Client: The target is a Uma2 family endonuclease from Cyanophyceae: MLLIEVADSTLLSDRQIKAQIYARADIADYWILDVNRREVLVFREPTPDGYRQLNTQPVNAAIAPLAFPNIPIPLTQLLLQSVG

The starting antibody Fv is: VH: DVQLQESGPSLVKPSQTLSLTCSVTGDSVSLSTWSWIRKFPGNRLEYMGYVASDGSTIYNPSLKSRISITRDTSKNQYYLDLNSVTTEDTATYYCANLNQGYWGQGTLVTVSA VL: DIVLTQSPATLSVTPGNSVSLSCRASQSVGLFLHWYQQKSHESPRLLIKAVSQLMSGIPSRFSGSGSGTDFTLSINSVETEDFGMYFCQQDNTEPYTFGGGTKLEIK

A model of the two together, with the target as the first chain:
């Protein structure tokens, strides 16, 4: 399961809280699109105590979802749709 | 090939305003978050604040009555104004995009009578 | 403010040996902990993002681990170019803060 969320607030404290909630819900692939920083936070490997892995990617990257490892999604396309 | 470069005075008198410019090439100031950081003598780093892509700002509370970060998107620059400086504001000042790891060269500003 | 405490303050090492640098946060920062290197007369250089993500161009002898409040930067087989200051930095909670640094020097 892939969950993508748009963060258009400058407040960063909610990132850890939401990530803990989704990790406890066993969401294997959780992305936060940070509009203000032009980056995507990719959380993976959920445990009851939170995700074990976080990778950050610039907006000019492409990321394949875990469920579709051969289908990279250009992040600029996601951010244009989310902002736009 | 993103480059950041600080410019401004190297010497400022106490009680004056320290004003610095960061010139950005290879990326757009309007499309990301841009920060100011300073390094004191003795190697202590202090995060001063940022301006985000939507123009909003966040400042370190220790500075919030004295600090202003602004930008000019047509010049692709952003700015630091630090009011009412004292000798304790002597530091090397850096502009940076922290999430992508781009830093300027740094500029030493000495506050002295 | 979240205080990042780095230890040791100074670490003397003979090139070829391995070292570990510690960063402890006063409260949890989750995985929002980053490592910088700063050599004399240079700007800080981002080595590792988000605990363990090695940045492009950084040698594989660098690695990071930890979560929450306890973090480690490891350097396997230190080379002479690795000497300098190392800082941890958190961006979980504003204001962002840096650790006091560890100086890595030749023994």

Where do they meet?

Consultant: Numbering each chain sequentially, the heavy chain covers target Thr10 and Asn36 to Glu39. The light chain meets the target helix around Arg15 and the strands bearing Leu41 and Leu54. All structures and outcomes here are computed, with nothing measured.

Client: What does light-chain tyrosine 96 to isoleucine do?

Consultant: The tyrosine touches target Leu12 and hydrogen-bonds to Arg37. The mutation is expected to enhance affinity, and this mutant becomes the template, the design that further mutations build on. Isoleucine keeps only Leu12, suggesting that nonpolar contact matters more here than the bond.

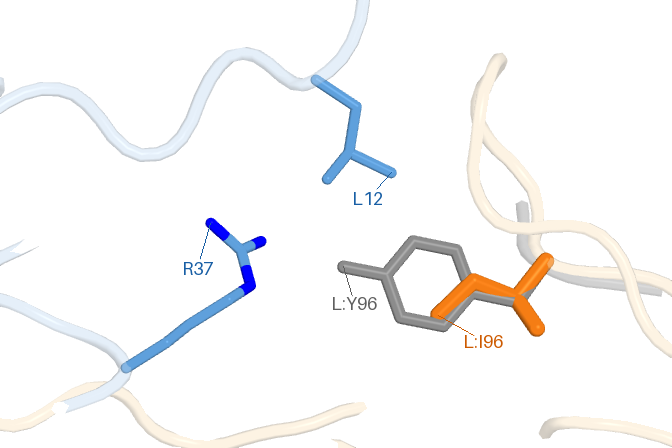
Light-chain tyrosine 96 (gray) to isoleucine (orange), with target Leu12 and Arg37 (blue). Throughout, dashed lines are the polar contacts of just the one model drawn; the description keeps to bonds found in a majority of the models.

Client: And heavy-chain serine 53 to leucine?

Consultant: Serine hydrogen-bonds to target Asn36. Predicted binding is about the same, so the template stays. Leucine rests against target Val35 and Asn36 and bonds to Asn36 through its backbone, perhaps an even trade.

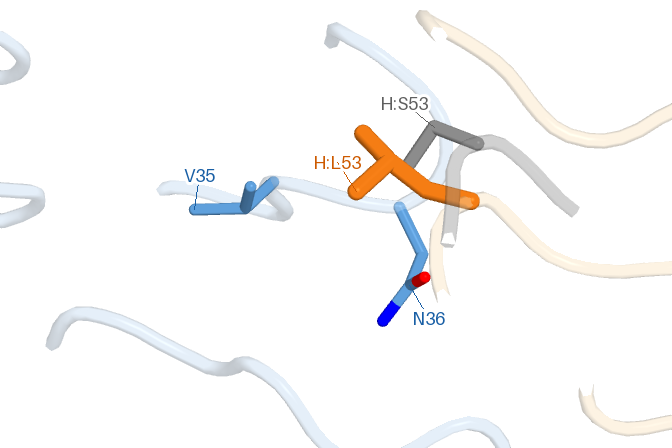
Heavy-chain serine 53 to leucine, with target Val35 and Asn36.

Client: Light-chain glutamate 94 to glutamine?

Consultant: Glutamate lies against target Leu12. The change is predicted to weaken binding. Glutamine keeps that contact, so the local contacts offer no explanation.

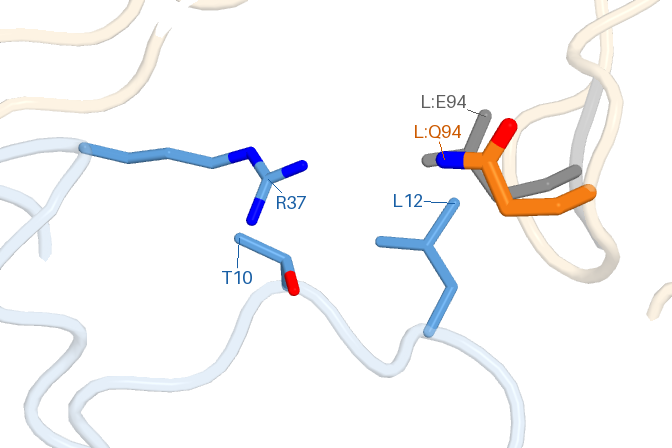
Light-chain glutamate 94 to glutamine, with target Thr10, Leu12 and Arg37.

Client: Heavy-chain serine 32 to glycine, with light-chain alanine 50 to valine and asparagine 92 to leucine?

Consultant: Serine touches target Arg38, alanine touches Leu54, and asparagine grazes the helix. Predicted binding is stronger, making this the template. Glycine nearly loses contact, valine adds target Thr56, and leucine meets Gln16 and forms a backbone bond with Ser13. Fuller packing may help, but no mutation can be credited alone.

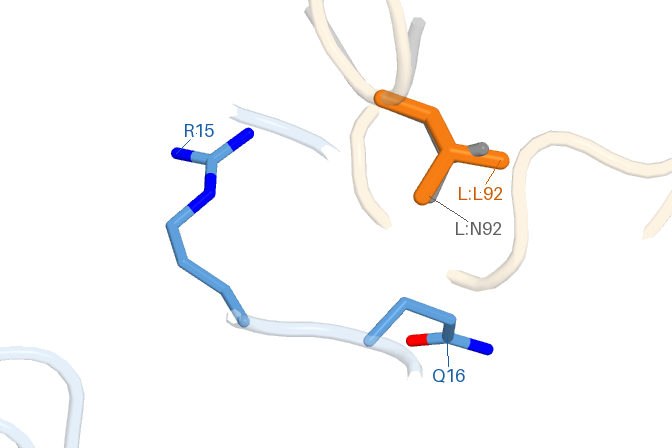
Light-chain asparagine 92 to leucine, with target Arg15 and Gln16.

Client: Heavy-chain threonine 33 to serine?

Consultant: Threonine sits against target Arg37. This is predicted to destabilize the complex. Serine only brushes target Asn36 and Arg37, probably for want of threonine's methyl group.

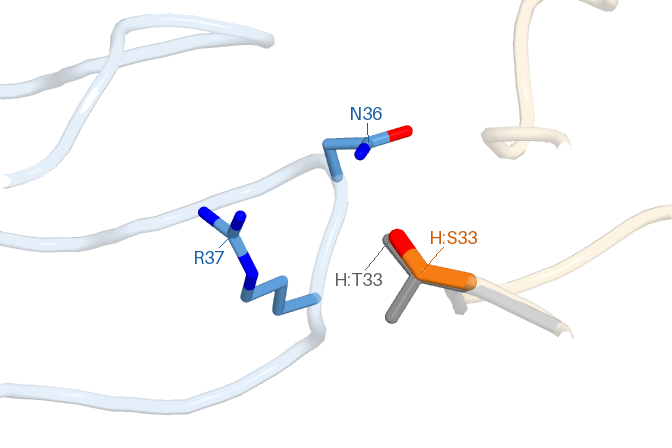
Heavy-chain threonine 33 to serine, with target Asn36 and Arg37.

Client: Heavy-chain aspartate 27 to tyrosine and tyrosine 50 to glutamine, plus light-chain leucine 31 to serine and threonine 93 to phenylalanine?

Consultant: On the target, aspartate pairs with Arg38, tyrosine bonds to Thr10 and Arg37, leucine covers Arg52 to Leu54, and threonine grazes Leu12 and Ser13. The set is expected to reduce affinity. The antibody shifts, bringing the new tyrosine to target Pro58 and serine to Asp49 through Tyr51. These gains apparently cannot replace the lost salt bridge and hydrogen bonds.

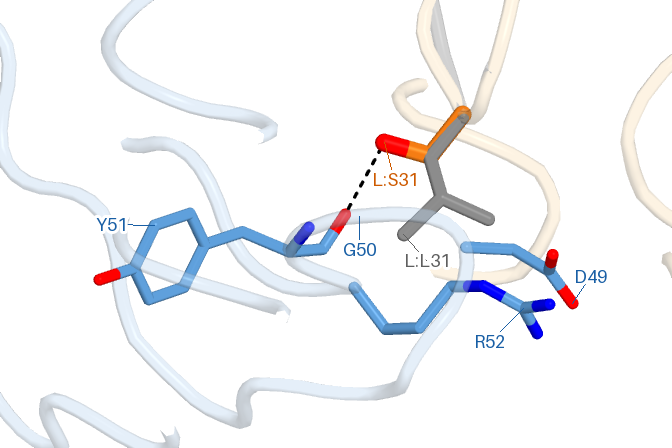
Light-chain leucine 31 to serine, poses overlaid, with target Asp49 to Arg52.

Client: Heavy-chain tyrosine 50 to histidine, with light-chain phenylalanine 32 to methionine, valine 50 to glutamine and threonine 93 to tyrosine?

Consultant: Tyrosine and threonine sit as just described. Phenylalanine spans target Arg15, Gln16, Leu41, Phe43 and Leu54, while valine meets Leu54 and Thr56. Predicted binding is far weaker. No reliable pose emerges, so disrupted packing is only a guess.

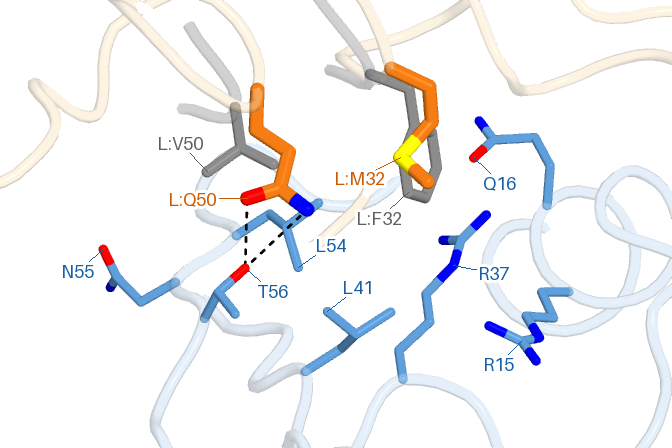
Light-chain phenylalanine 32 to methionine and valine 50 to glutamine, with target Arg15, Leu54 and Thr56.

Client: Heavy-chain aspartate 27 to methionine, with light-chain leucine 31 to isoleucine and threonine 93 to phenylalanine?

Consultant: The originals respectively pair with target Arg38, cover Arg52 to Leu54, and skim the helix. This mutant is predicted to weaken binding greatly. Its placement is uncertain, though methionine cannot form the salt bridge, which may contribute.

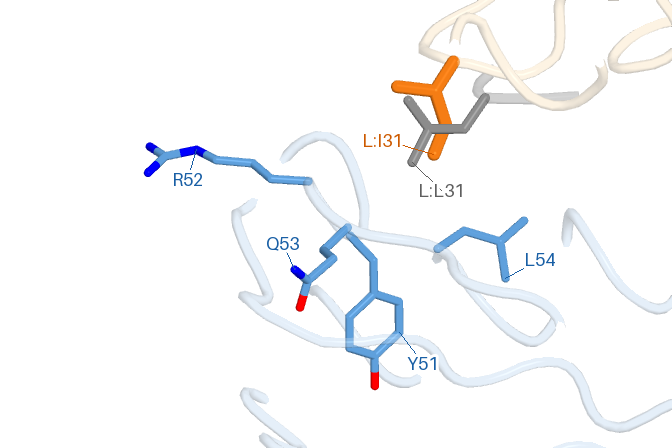
Light-chain leucine 31 to isoleucine, with target Tyr51 to Leu54.

Client: Heavy-chain leucine 31 to asparagine, tyrosine 50 to phenylalanine and serine 56 to asparagine, plus light-chain isoleucine 96 to proline?

Consultant: Leucine touches target Arg38, tyrosine bonds to Thr10 and Arg37, serine grazes Thr10, and isoleucine meets Leu12. Predicted binding is weaker. Heavy-chain Asn31 keeps its contact, but the other asparagine and proline have no steady partner. Phenylalanine touches target Thr10 without either hydrogen bond, so the missing hydroxyl is one plausible cost.

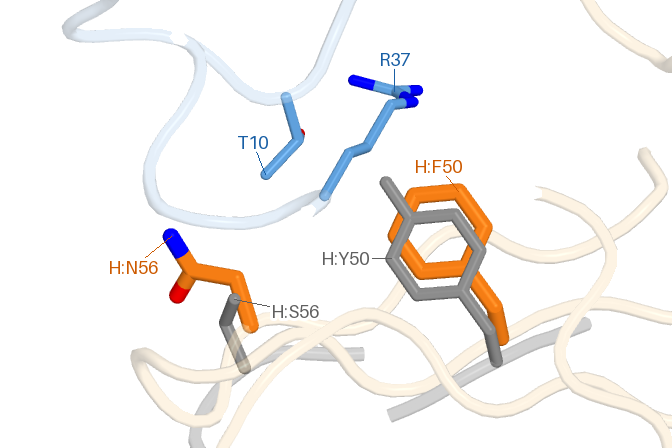
Heavy-chain tyrosine 50 to phenylalanine and serine 56 to asparagine, with target Thr10 and Arg37.

Client: What about light-chain phenylalanine 32 to isoleucine?

Consultant: The ring bridges the target's helix and its Leu41, Phe43 and Leu54. Replacing it is expected to reduce affinity sharply. The antibody moves, and isoleucine retains only target Gln16, probably lacking the breadth to span both surfaces.

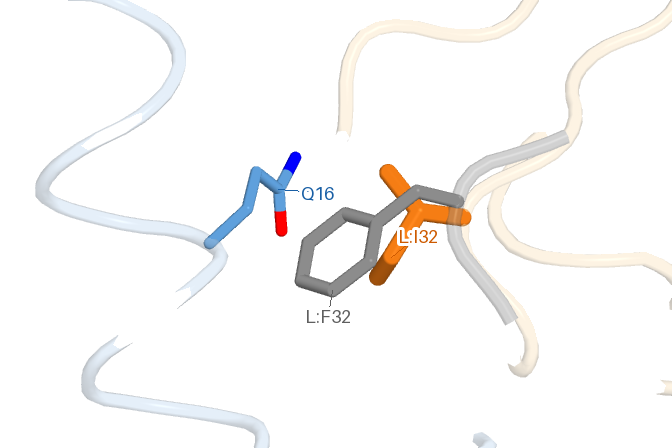
Light-chain phenylalanine 32 to isoleucine, poses overlaid, with target Gln16.

Client: Light-chain lysine 49 to arginine, glutamine 53 to aspartate and aspartate 91 to tryptophan?

Consultant: Lysine forms a salt bridge with target Glu39, glutamine bonds to Thr56, and aspartate pairs with Arg15. The trio is predicted to destabilize the complex severely. The new contacts cannot be placed confidently, but disturbing two charge pairs could be responsible.

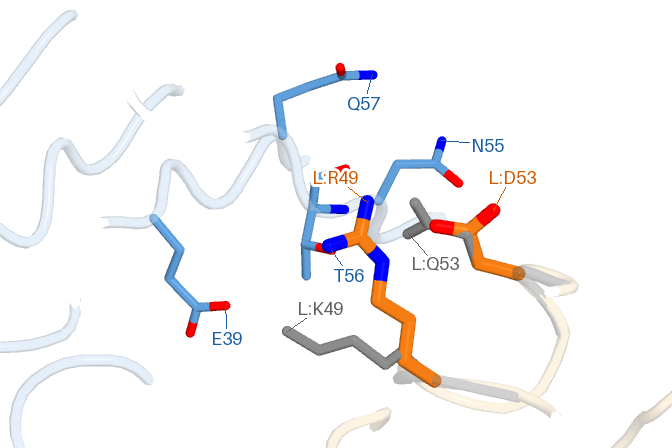
Light-chain lysine 49 to arginine and glutamine 53 to aspartate, overlaid on the template pose, with target Glu39 and Thr56.

Client: Heavy-chain threonine 33 to serine and serine 53 to leucine, with light-chain glycine 30 to proline and phenylalanine 32 to tyrosine?

Consultant: Threonine touches target Arg37, serine bonds to Asn36, glycine grazes Gln16, and phenylalanine bridges helix and strands. The combination is predicted to strengthen binding and becomes the template. The new serine and leucine make backbone bonds to target Asn36, proline rests on Gln16, and tyrosine hydrogen-bonds to Gln16 while keeping Arg15 and Leu54. Neither heavy-chain mutation helps alone, so the gain may come from the light-chain pair or from their joint effect.

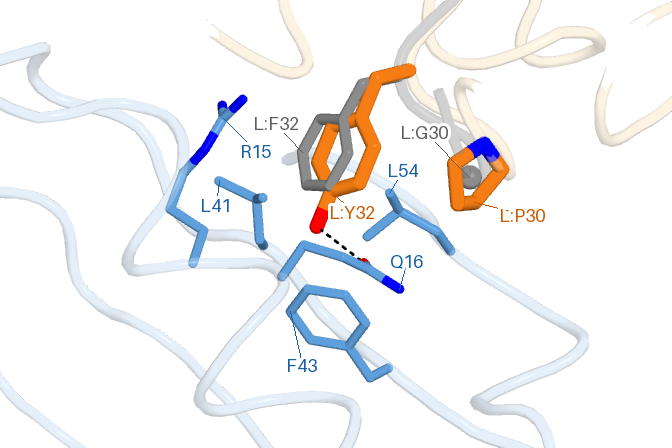
Light-chain phenylalanine 32 to tyrosine and glycine 30 to proline, with target Arg15, Gln16 and Leu54.

Client: Heavy-chain glycine 101 to glutamate?

Consultant: Glycine has no steady target contact. Predicted binding is much weaker. Glutamate has none either, yet heavy-chain contacts with target Asn36, Arg37 and Arg38 are lost, possibly because the loop needs glycine's flexibility.

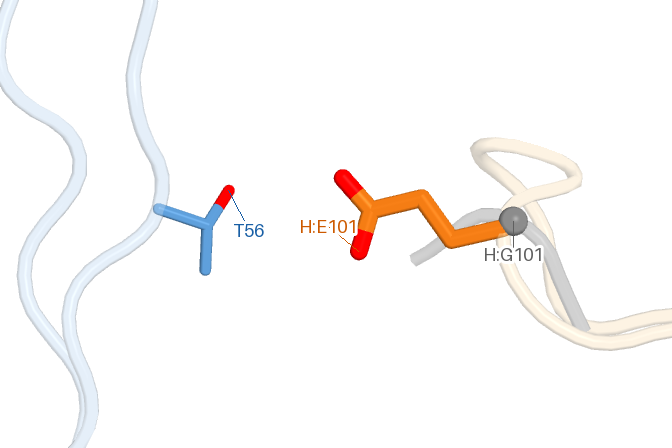
Heavy-chain glycine 101 to glutamate, poses overlaid, with target Thr56.

Client: Heavy-chain aspartate 27 to serine, tyrosine 50 to isoleucine and isoleucine 58 to leucine?

Consultant: Aspartate pairs with target Arg38, tyrosine bonds to Thr10 and Arg37, and isoleucine touches Thr10. These mutations are expected to reduce affinity greatly. The pose changes and the replacements make little or no contact, suggesting that polar anchors have been lost.

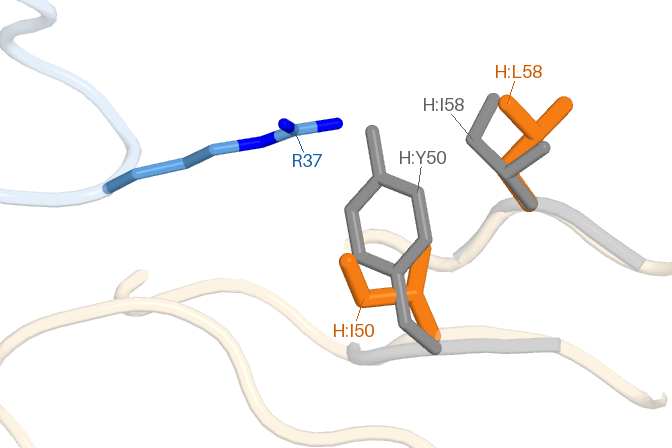
Heavy-chain tyrosine 50 to isoleucine and isoleucine 58 to leucine, poses overlaid, with target Arg37.

Client: Light-chain tyrosine 32 to asparagine?

Consultant: Tyrosine contacts target Arg15, Gln16 and Leu54. The swap is predicted to weaken binding drastically, leaving no dependable pose. As with isoleucine, the missing ring is the likely cause.

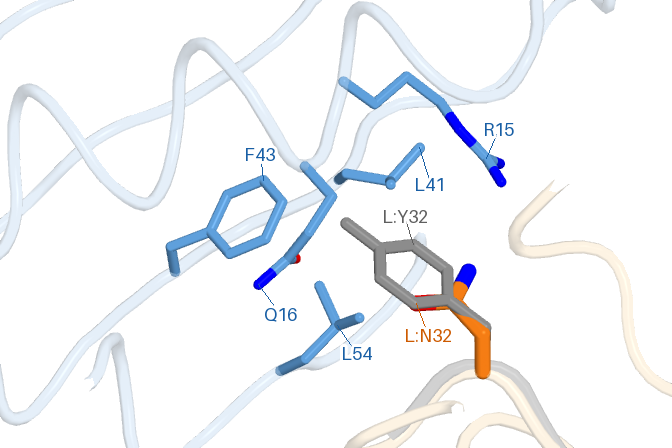
Light-chain tyrosine 32 to asparagine, overlaid on the template pose, with target Arg15, Gln16 and Leu54.

Client: Heavy-chain leucine 31 to tyrosine, tyrosine 50 to isoleucine and alanine 52 to glycine, plus light-chain leucine 92 to isoleucine?

Consultant: In order, the originals touch target Arg38, bond to Thr10 and Arg37, graze Thr10 and Asn36, and meet Gln16. Predicted binding is far weaker. The replacements keep similar neighbours, but heavy-chain Ile50 makes neither hydrogen bond and light-chain Pro30 and Tyr32 lose target Gln16. Either loss could matter.

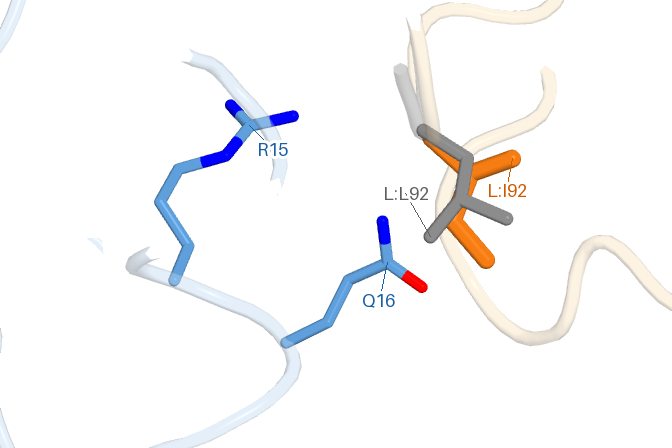
Light-chain leucine 92 to isoleucine, with target Arg15 and Gln16.

Client: Heavy-chain leucine 31 to arginine and serine 33 to glycine, with light-chain leucine 92 to phenylalanine and threonine 93 to aspartate?

Consultant: The leucines touch target Arg38 and Gln16 respectively, serine bonds to Asn36, and threonine skims the helix. This is predicted to destabilize the complex markedly. Phenylalanine adds target Ile17, but the antibody shifts and loses its salt bridge to Arg38. The new arginine may be repelled by target Arg37 and Arg38.

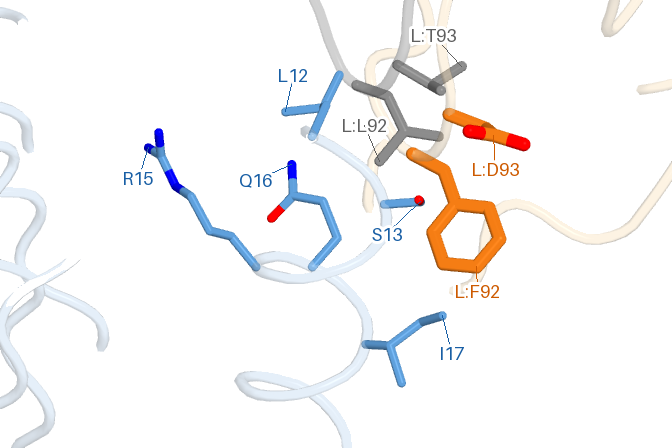
Light-chain leucine 92 to phenylalanine and threonine 93 to aspartate, with target Leu12, Gln16 and Ile17.

Client: Heavy-chain glycine 32 to aspartate, with light-chain leucine 31 to glutamine and lysine 49 to tyrosine?

Consultant: Glycine brushes target Asn36 and Arg38, leucine covers Gln53 and Leu54, and lysine pairs with Glu39. The set is expected to reduce affinity steeply. Without a trustworthy pose, the lost charge pair is just one suspect.

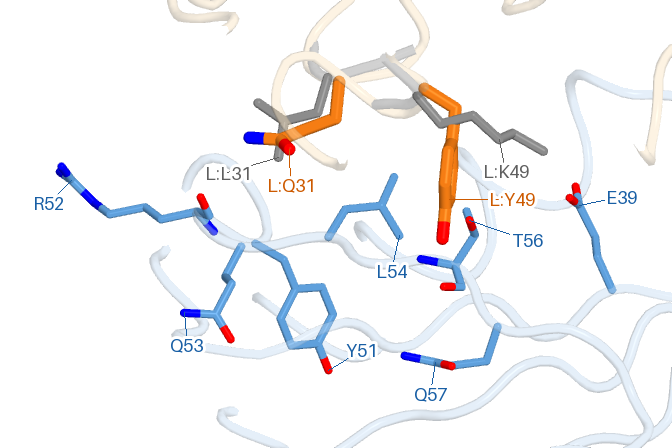
Light-chain leucine 31 to glutamine and lysine 49 to tyrosine, overlaid on the template pose, with target Glu39, Gln53 and Leu54.

Client: Which design is best overall?

Consultant: The current template, whose predicted binding is far stronger than the starting antibody's. It carries heavy-chain Gly32, Ser33 and Leu53, and light-chain Pro30, Tyr32, Val50, Leu92 and Ile96: VH: DVQLQESGPSLVKPSQTLSLTCSVTGDSVSLGSWSWIRKFPGNRLEYMGYVALDGSTIYNPSLKSRISITRDTSKNQYYLDLNSVTTEDTATYYCANLNQGYWGQGTLVTVSA VL: DIVLTQSPATLSVTPGNSVSLSCRASQSVPLYLHWYQQKSHESPRLLIKVVSQLMSGIPSRFSGSGSGTDFTLSINSVETEDFGMYFCQQDLTEPITFGGGTKLEIK

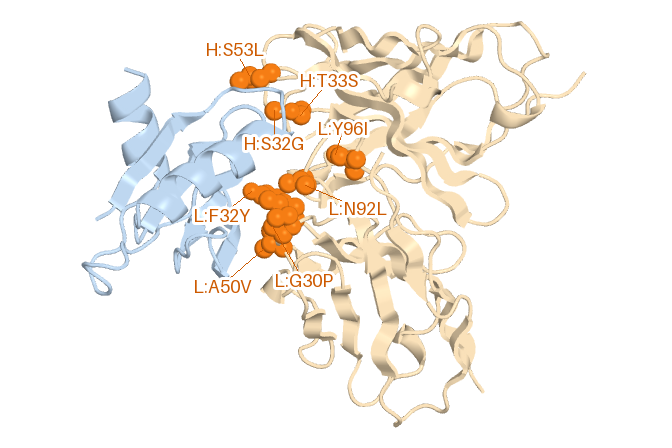
The final complex, target pale blue and antibody pale orange, with mutated side chains as orange spheres.

Client: So what does this target want?

Consultant: Most clearly, the predictions favor an aromatic ring at light-chain 32, between the target's helix and Leu54. They also favor isoleucine over tyrosine at light-chain 96, against target Leu12. Nonpolar side chains at light-chain 30, 50 and 92 look useful, though only as parts of combinations.

Combined mutations likewise suggest keeping three charge pairs: heavy-chain Asp27 with target Arg38, light-chain Lys49 with target Glu39, and light-chain Asp91 with target Arg15. The same goes for heavy-chain Tyr50, which hydrogen-bonds to target Thr10 and Arg37.

The predictions argue against removing the light-chain ring at 32, turning light-chain Glu94 into glutamine, or putting glutamate in place of heavy-chain Gly101, even though that glycine has no steady contact with the target.